The target was large ribosomal subunit protein bL12 from Flavobacteriales, possibly just one domain of it: MIEKLAEQLVNLTVKQVNELAIFLKKEYGIKPETTSVKMENTSSQKEKTYEKEEKNFFNIILKSSGNSKLSVVKLVKEITGKGLKESKDLVDNIPSLLKESVNKKEAEDFKNRFEEIGAEVELK

The starting design was a 94-residue minibinder: SMRLIRLLRRFIALLYIAKYVPLNRRDKRRAKRIVRNIKRQARRVGMRDSRYAHDAFDIVVMGDLAEGAIDNGDDVTILIDEARNKLAELEANN

This is the structural model for those sequences.
């Protein structure tokens, strides 16, 4: 069954590709648009009187992508604002600097997000 | 380019199958072979007509990522989104 499906994929016409896409949309409720992640919470910006914190800003260095390269590329694209190709190049050429001068809270959040998907990140 | 449009439609269909249909090891190998064929044909188009070189390369990059994602069973939604955006761009220019 699956071998037959794979052979049919090789031989699909343009019309058949379109029909398959429409069918999948109807049968499985495919939503082709990515749901945008919005920051729902407005953080209150509070001025701080100021302790001298030695590491207020961190560089985020990708050390390993783990097993899920696509998920890591997606997150790299999100945090760097770069295109898909540039983000893939960063993931392919580890260790790579993803972002500079990120505040502590943000750096830890990114680090946690990378670690959730199996990547290894260093804050320097 | 109608050839890149046809390749991209085939690629998108494959990505939808990869997203929603569990693939065993044999089917993963077959799917990756199809992706490699799509990349090869896209490269050929881009080498023969520099007007489409950038578009062809974008398809190759997406294909590279798709092969890894198919291996791992990763969610390919980002690739579907990127491929559909490129398809719309190409269709608008034809």
């Amino acid at each position: 069954m699956i071998e037959k499906l794979a052979e049919q994929l090789v031989n699909l016409t343009v019309k058949q590709v379109n029909e398959l896409a429409i069918f999948l949309k109807k049968e499985y409720g495919i939503k082709p648009e990515t749901t945008s992640v919005k920051m729902e919470n407005t953080s209150s910006q509070k001025e701080k009187t100021y302790e001298k914190e030695e590491k207020n800003f961190f560089n985020i260095i990708l050390k390993s992508s783990g097993n899920s390269k696509l998920s890591v590329v997606k997150l790299v694209k999100e945090i760097t604002g770069k295109g898909l190709k540039e983000s893939k190049d960063l993931v392919d050429n580890i260790p790579s600097l993803l972002k500079e001068s990120v505040n502590k809270k943000e750096a830890e959040d990114f680090k946690n997000r990378f670690e959730e998907i199996g990547a290894e990140v260093e804050l320097k | 380019s109608m050839r890149l449009i046809r390749l991209l439609r085939r690629f998108i269909a494959l990505l939808y199958i990869a997203k929603y249909v569990p693939l065993n090891r044999r089917d993963k190998r077959r799917a990756k072979r199809i992706v490699r064929n799509i990349k090869r044909q896209a490269r050929r188009v881009g080498m023969r007509d520099s007007r489409y070189a950038h578009d062809a390369f974008d398809i190759v990059v997406m294909g590279d990522l798709a092969e890894g994602a198919i291996d791992n069973g990763d969610d390919v939604t980002i690739l579907i989104d990127e491929a559909r955006n490129k398809l719309a761009e190409l269709e608008a220019n034809n």

The site was a mostly helical patch where the target's Leu70, Val73 and Leu84 lay among Lys69, Lys74, Lys77, Lys85 and Lys88, with Ser71 and the loop residues Asn67 and Ser68 alongside. The binder met it with helices 3 and 4 and the loop between them. All structures and binding effects here were predicted from modelled interfaces, and none was measured. Each mutant carried two replacements in the binder and was compared with the working design, meaning the best one up to that point.

Applied to the starting binder, phenylalanine 57 to aspartate plus asparagine 72 to serine was predicted to be highly beneficial for binding. On helix 3, Phe57 had rested against target Lys85, whereas Asp57 formed a salt bridge with it, plausibly a better use of a charged neighbor. Ser72 gave up a hydrogen bond to the backbone of target Asn67. The pose also shifted, bringing binder Asp74 against target Leu70, so the gain could not be assigned to one change. This became the working design.

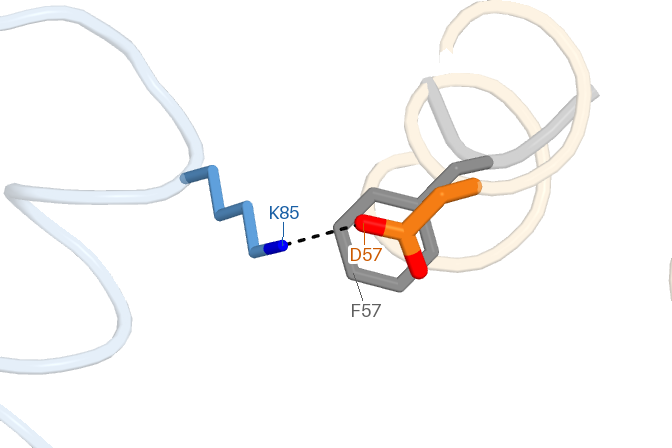
Phenylalanine 57 to aspartate beside target Lys85, with the old side chain gray, the new one orange and target residues blue. Only one of the repeated predictions is pictured each time, with dashes for its possible hydrogen bonds; the text counts only contacts that most of the models share.

With isoleucine 78 to asparagine and glutamate 82 to arginine, both on helix 4, recognition of the target was expected to deteriorate sharply. Ile78 had packed against target Leu70 and Lys74, while Glu82 had paired with Lys77 and touched Leu84. No reliable pose emerged. Likely causes were the lost hydrophobic surface and a positive charge placed beside a lysine.

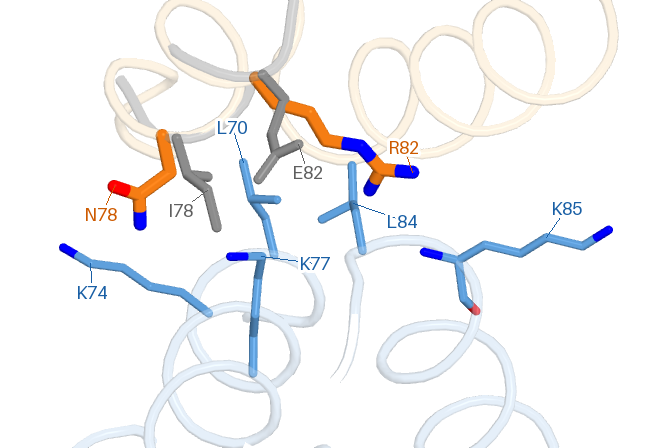
Isoleucine 78 to asparagine and glutamate 82 to arginine, laid onto the earlier pose near target Leu70, Lys74, Lys77 and Leu84.

The modelled grip of the mutant combining valine 61 to tyrosine with leucine 79 to glutamate loosened greatly. Val61 on helix 3 had leaned on target Lys85, and Leu79 on helix 4 on target Leu70. The complex could not be placed with confidence; tyrosine may have been too bulky, or a carboxylate unwelcome against leucine.

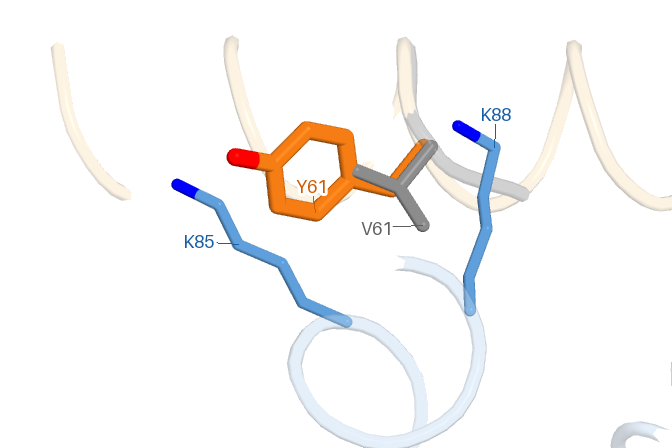
Valine 61 to tyrosine, overlaid on the earlier pose by target Lys85 and Lys88.

With leucine 65 to valine and aspartate 75 to asparagine in place, predicted binding fell steeply. Leu65 had reached from helix 3 to target Leu70, Val73, Leu84 and Lys88, while Asp75 in the loop only grazed Leu70. The binding mode became uncertain, perhaps because the shorter valine could not span that patch.

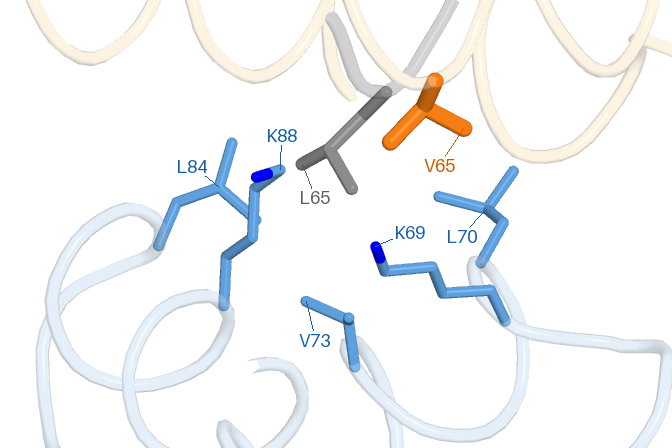
Leucine 65 to valine among target Lys69, Leu70, Val73, Leu84 and Lys88.

The computed effect of aspartate 57 to tryptophan with leucine 65 to isoleucine was strongly negative. Tryptophan could not keep the salt bridge to target Lys85. Isoleucine matched leucine in size, but it branches closer to the backbone and may have fitted the hydrophobic patch poorly. There was no dependable pose to separate these explanations.

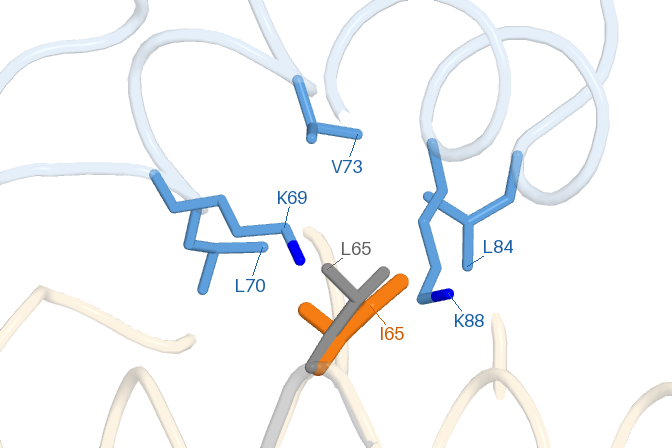
Leucine 65 to isoleucine, set on the earlier pose facing target Leu70, Val73, Leu84 and Lys88.

Aspartate 74 to glutamate together with asparagine 85 to phenylalanine was predicted to benefit binding. The binder's loop residue Asp74 had touched target Ser68 and Leu70 and hydrogen bonded to Ser68. Glu74 kept the packing but traded that bond for ones to the backbone of target Lys69, Leu70 and Ser71, plus another to Ser71. Its extra methylene probably let the carboxylate reach these groups. Binder position 85 on helix 4 had no steady contact before or after, making Glu74 the likelier contributor, though neither was tested alone. Both were carried forward.

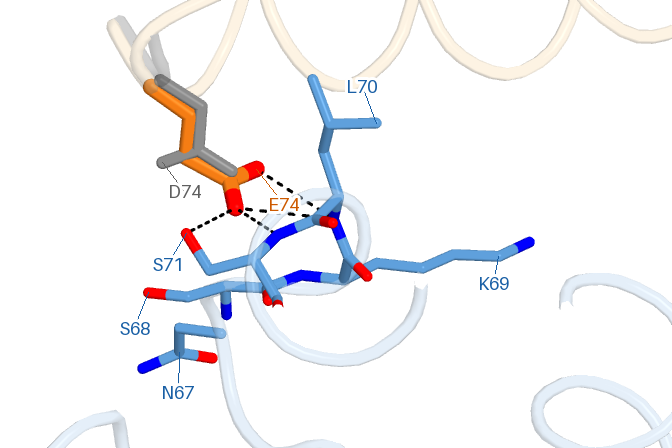
Aspartate 74 to glutamate alongside the target stretch from Asn67 to Ser71.

Given glutamate 74 to leucine and valine 76 to histidine, both in the loop, recognition was forecast to deteriorate badly. A leucine side chain could make none of the glutamate's hydrogen bonds, whereas Val76 had merely brushed target Leu70. Losing those bonds was a plausible reason that no convincing complex appeared.

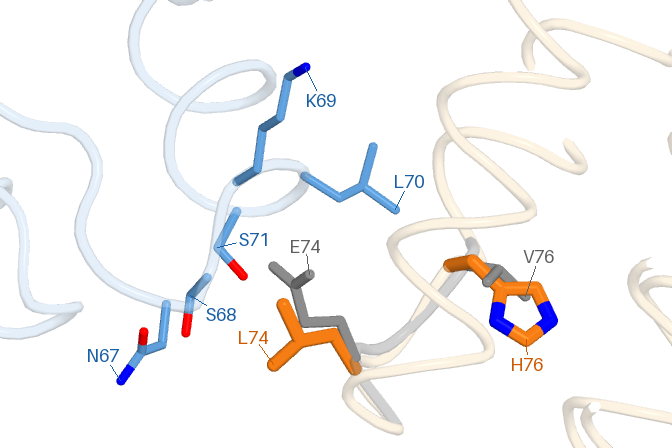
Glutamate 74 to leucine and valine 76 to histidine, laid onto the earlier pose near target Asn67 to Ser71.

The predicted grip of the mutant with glycine 73 to serine and glutamate 74 to aspartate loosened considerably. The pose moved, Asp74 only skimmed target Asn67, and binder Ala69 came off target Leu70. Keeping the charge evidently did not keep the hydrogen bonds. Binder position 73 made no steady contact either way, but aspartate had been workable at 74 earlier, so losing the flexible glycine may also have disturbed the loop.

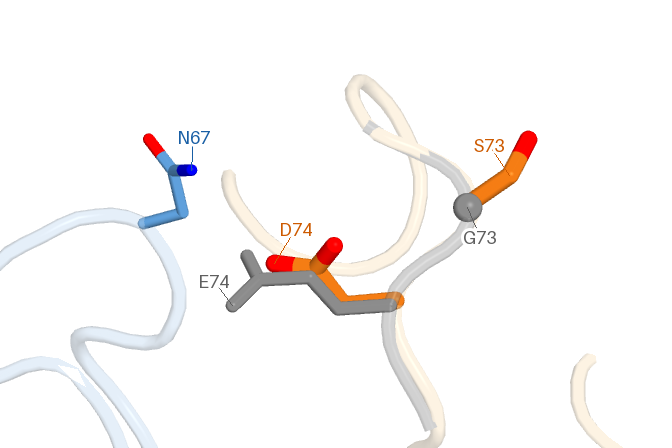
Glutamate 74 to aspartate and glycine 73 to serine near target Asn67, with the old binder laid onto the new pose.

With alanine 69 to glutamate and glutamate 82 to methionine, computed binding dropped a long way. The binder's small Ala69 on helix 3 had sat against target Leu70, where a long, charged side chain probably fitted badly. Methionine might have covered target Leu84 but could not form the salt bridge to Lys77. No trustworthy pose was found.

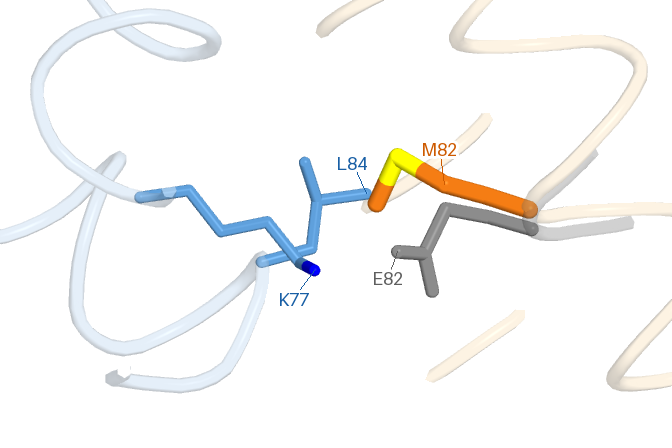
Glutamate 82 to methionine, overlaid on the earlier pose by target Lys77 and Leu84.

The predicted effect of leucine 65 to methionine with aspartate 75 to asparagine was heavily negative. Met65 kept target Leu70, Val73 and Lys88 but lost Leu84, and Asn75 remained marginal. In the shifted pose, binder Val61, Met62 and Ile78 gained contacts with target Lys88, Leu84 and Ser71, respectively. However, Asp57 lost its salt bridge and Glu74 its bonds to target Ser71, suggesting that the new packing did not compensate for the polar losses.

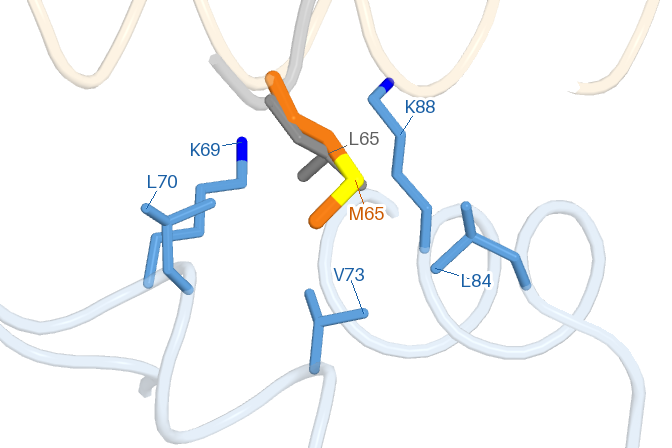
Leucine 65 to methionine among target Lys69, Leu70, Val73, Leu84 and Lys88.

Leucine 65 to isoleucine paired with glutamate 74 to isoleucine was predicted to be very detrimental to binding. This changed the shape of the side chain on the target's hydrophobic patch and removed the carboxylate that bonded around target Ser71. Either could have explained the lack of a credible pose.

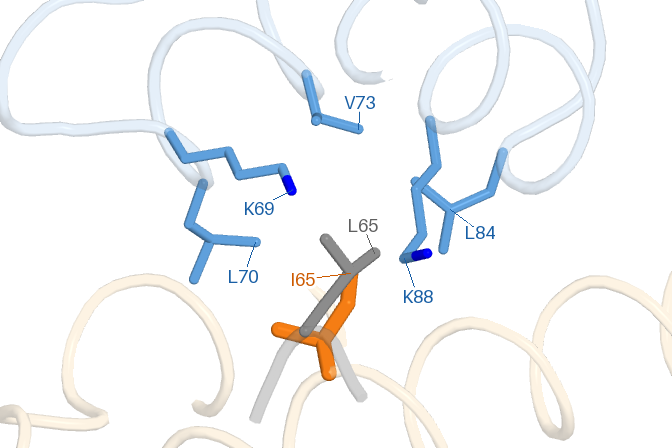
Leucine 65 to isoleucine facing target Leu70, Val73, Leu84 and Lys88.

After isoleucine 78 to aspartate and glutamate 82 to aspartate, modelled recognition deteriorated severely, leaving the pose unresolved. Acids might seem natural partners for target Lys74 and Lys77, but Ile78 had also covered Leu70, and Asp82 may have been too short to reach Lys77. Complementary charge alone was apparently not enough.

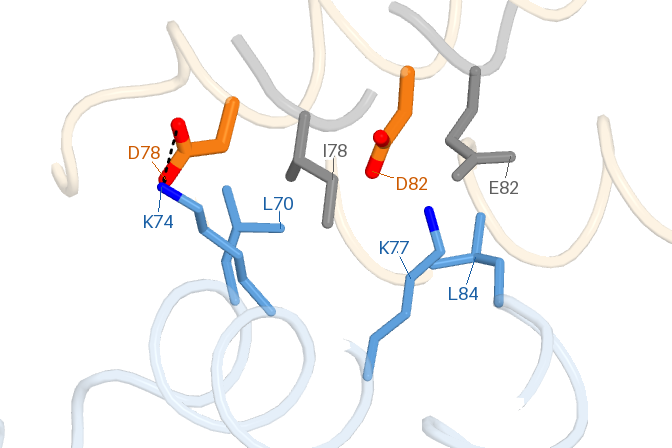
Isoleucine 78 to aspartate and glutamate 82 to aspartate near target Leu70, Lys74, Lys77 and Leu84.

The computed grip of the mutant carrying glutamate 74 to aspartate and leucine 79 to methionine slackened dramatically. Methionine preserved hydrophobic character where Leu79 had met target Leu70, while aspartate again shortened the loop's hydrogen-bonding side chain. No firm pose resulted, and the parallel with the earlier aspartate mutant hinted that reach mattered.

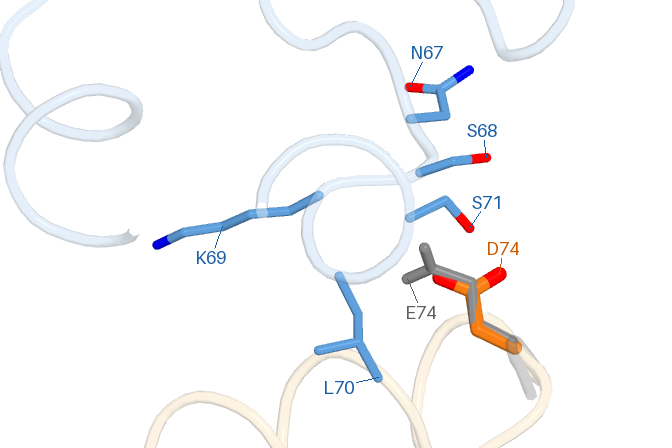
Glutamate 74 to aspartate, set on the earlier pose beside target Asn67 to Ser71.

With glutamate 74 to valine and aspartate 75 to glutamate, predicted binding fell substantially. Val74 made only glancing contact with target Asn67 and Ser68, and Glu75 scarcely reached Leu70, so the neighboring glutamate did not take over the hydrogen bonds. As the pose shifted, binder Val61 gained target Lys88, but binder Ala69 and Glu82 lost target Leu70 and Leu84, respectively.

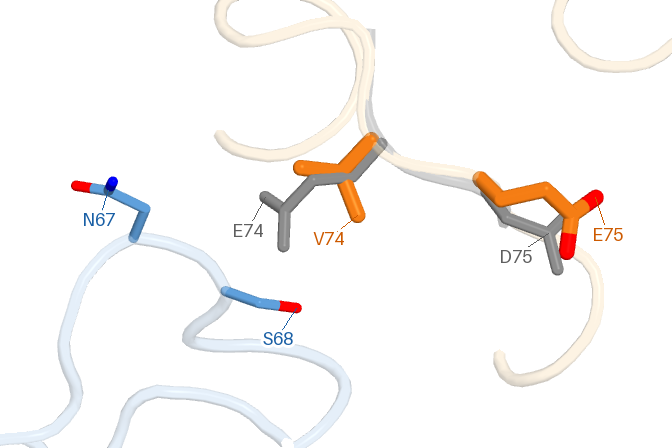
Glutamate 74 to valine and aspartate 75 to glutamate near target Asn67 and Ser68, with the old binder laid onto the new pose.

The modelled effect of methionine 62 to isoleucine with threonine 77 to aspartate was positive. Binder position 62 on helix 3 only brushed target Leu84 before and after, and binder position 77 on helix 4 had no steady contact in either form. The pose shifted, but these contacts did not explain the gain. The mutant became the working design.

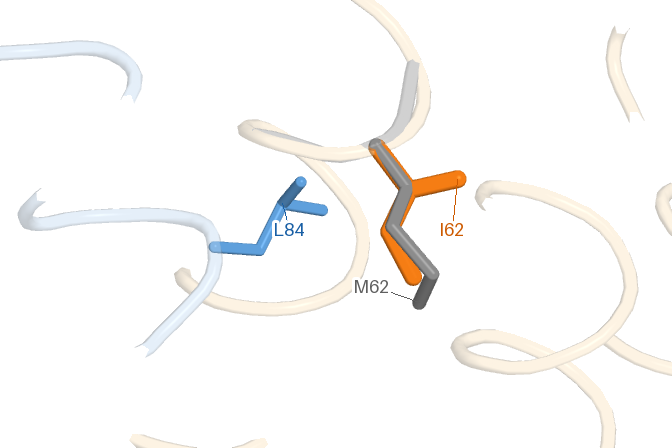
Methionine 62 to isoleucine near target Leu84.

Applied to that binder, leucine 65 to lysine with serine 72 to aspartate was predicted to be deeply detrimental. Ser72 had hardly touched target Asn67. Lys65, however, put a positive charge where leucine had met target Leu70, Val73, Leu84 and Lys88, probably bringing both a desolvation cost and repulsion. The binder found no well-defined placement.

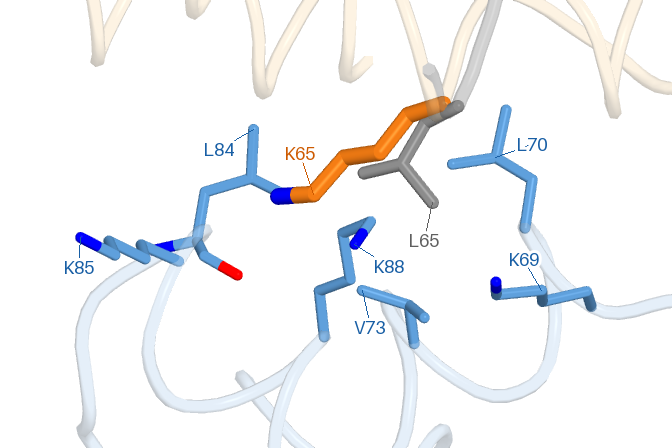
Leucine 65 to lysine, laid onto the earlier pose among target Leu70, Val73, Leu84 and the surrounding lysines.

With alanine 69 to threonine and glutamate 74 to histidine, recognition was expected to worsen greatly. Threonine added bulk against target Leu70, and histidine, although polar, lacked the carboxylate that had bonded to target Leu70 and Ser71. These remained possible reasons only, since the pose was uncertain.

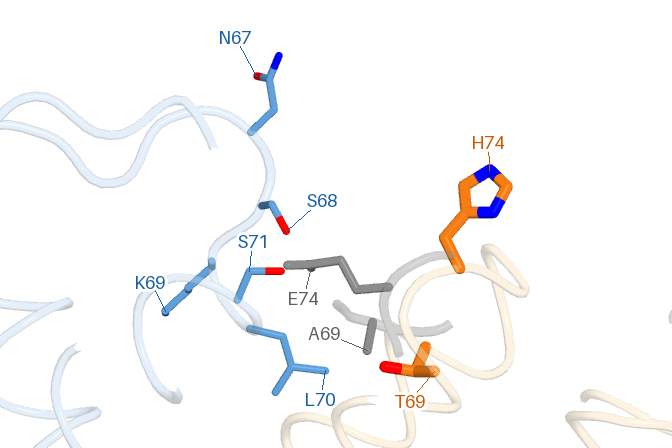
Glutamate 74 to histidine and alanine 69 to threonine beside target Asn67 to Ser71.

The predicted grip of the mutant with aspartate 64 to glutamate and aspartate 75 to tyrosine weakened drastically, and no reliable complex formed. Asp64 on helix 3 had packed and formed a salt bridge with target Lys88, while Asp75 lay at the fringe of Leu70. The longer acid may have misaligned the ion pair, or tyrosine may have crowded the interface.

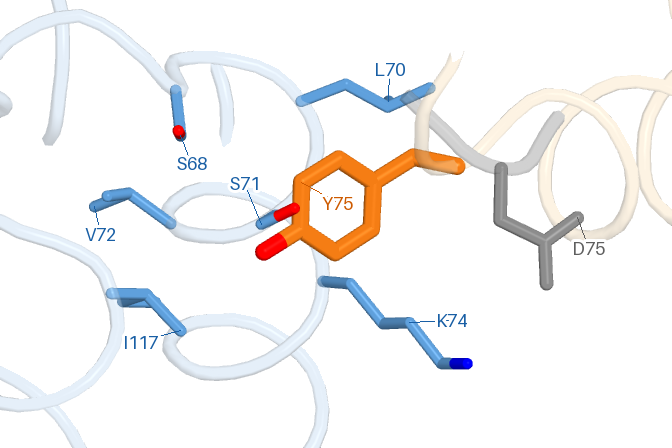
Aspartate 75 to tyrosine, overlaid on the earlier pose near target Ser68, Leu70, Ser71 and Lys74.

The best design overall kept Asp57, Ile62, Ser72, Glu74, Asp77 and Phe85. It had a confidently modelled interface and was predicted to bind far better than the start: SMRLIRLLRRFIALLYIAKYVPLNRRDKRRAKRIVRNIKRQARRVGMRDSRYAHDADDIVVIGDLAEGAIDSGEDVDILIDEARFKLAELEANN

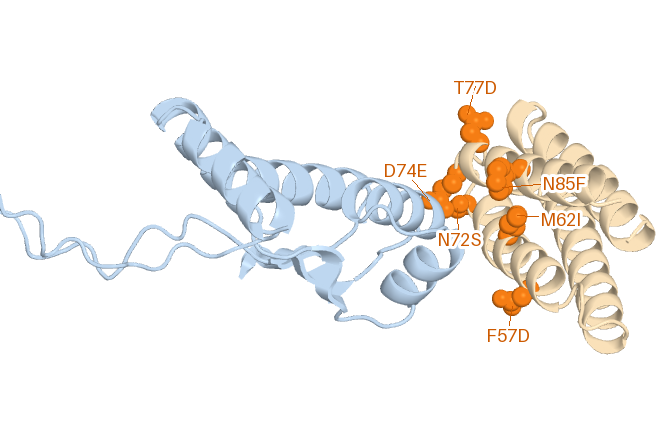
The whole final complex, with the target pale blue, the binder pale orange and the side chains that differ from the start as orange spheres.

For this target, the predictions favored a hydrophobic center bordered by acids. Binder Leu65 covered target Leu70, Val73 and Leu84, supported by a small Ala69 and aliphatic Val61, Ile78 and Leu79. Around them, binder Asp57, Asp64 and Glu82 paired with target Lys85, Lys88 and Lys77, respectively. In the binder's loop, glutamate was the preferred residue at 74, hydrogen bonding to target Ser71 and the nearby backbone.

Because replacements came in pairs, the individual preferences were inferences, best supported at binder positions 65 and 74. The predictions argued against exchanging Leu65 even for similar hydrophobics, and against a shorter acid, a hydrophobic residue or histidine at 74. They also disfavored polar or charged side chains in the hydrophobic center, extra bulk at binder positions 61, 69 and 75, and removing or resizing the acids that faced the target's lysines.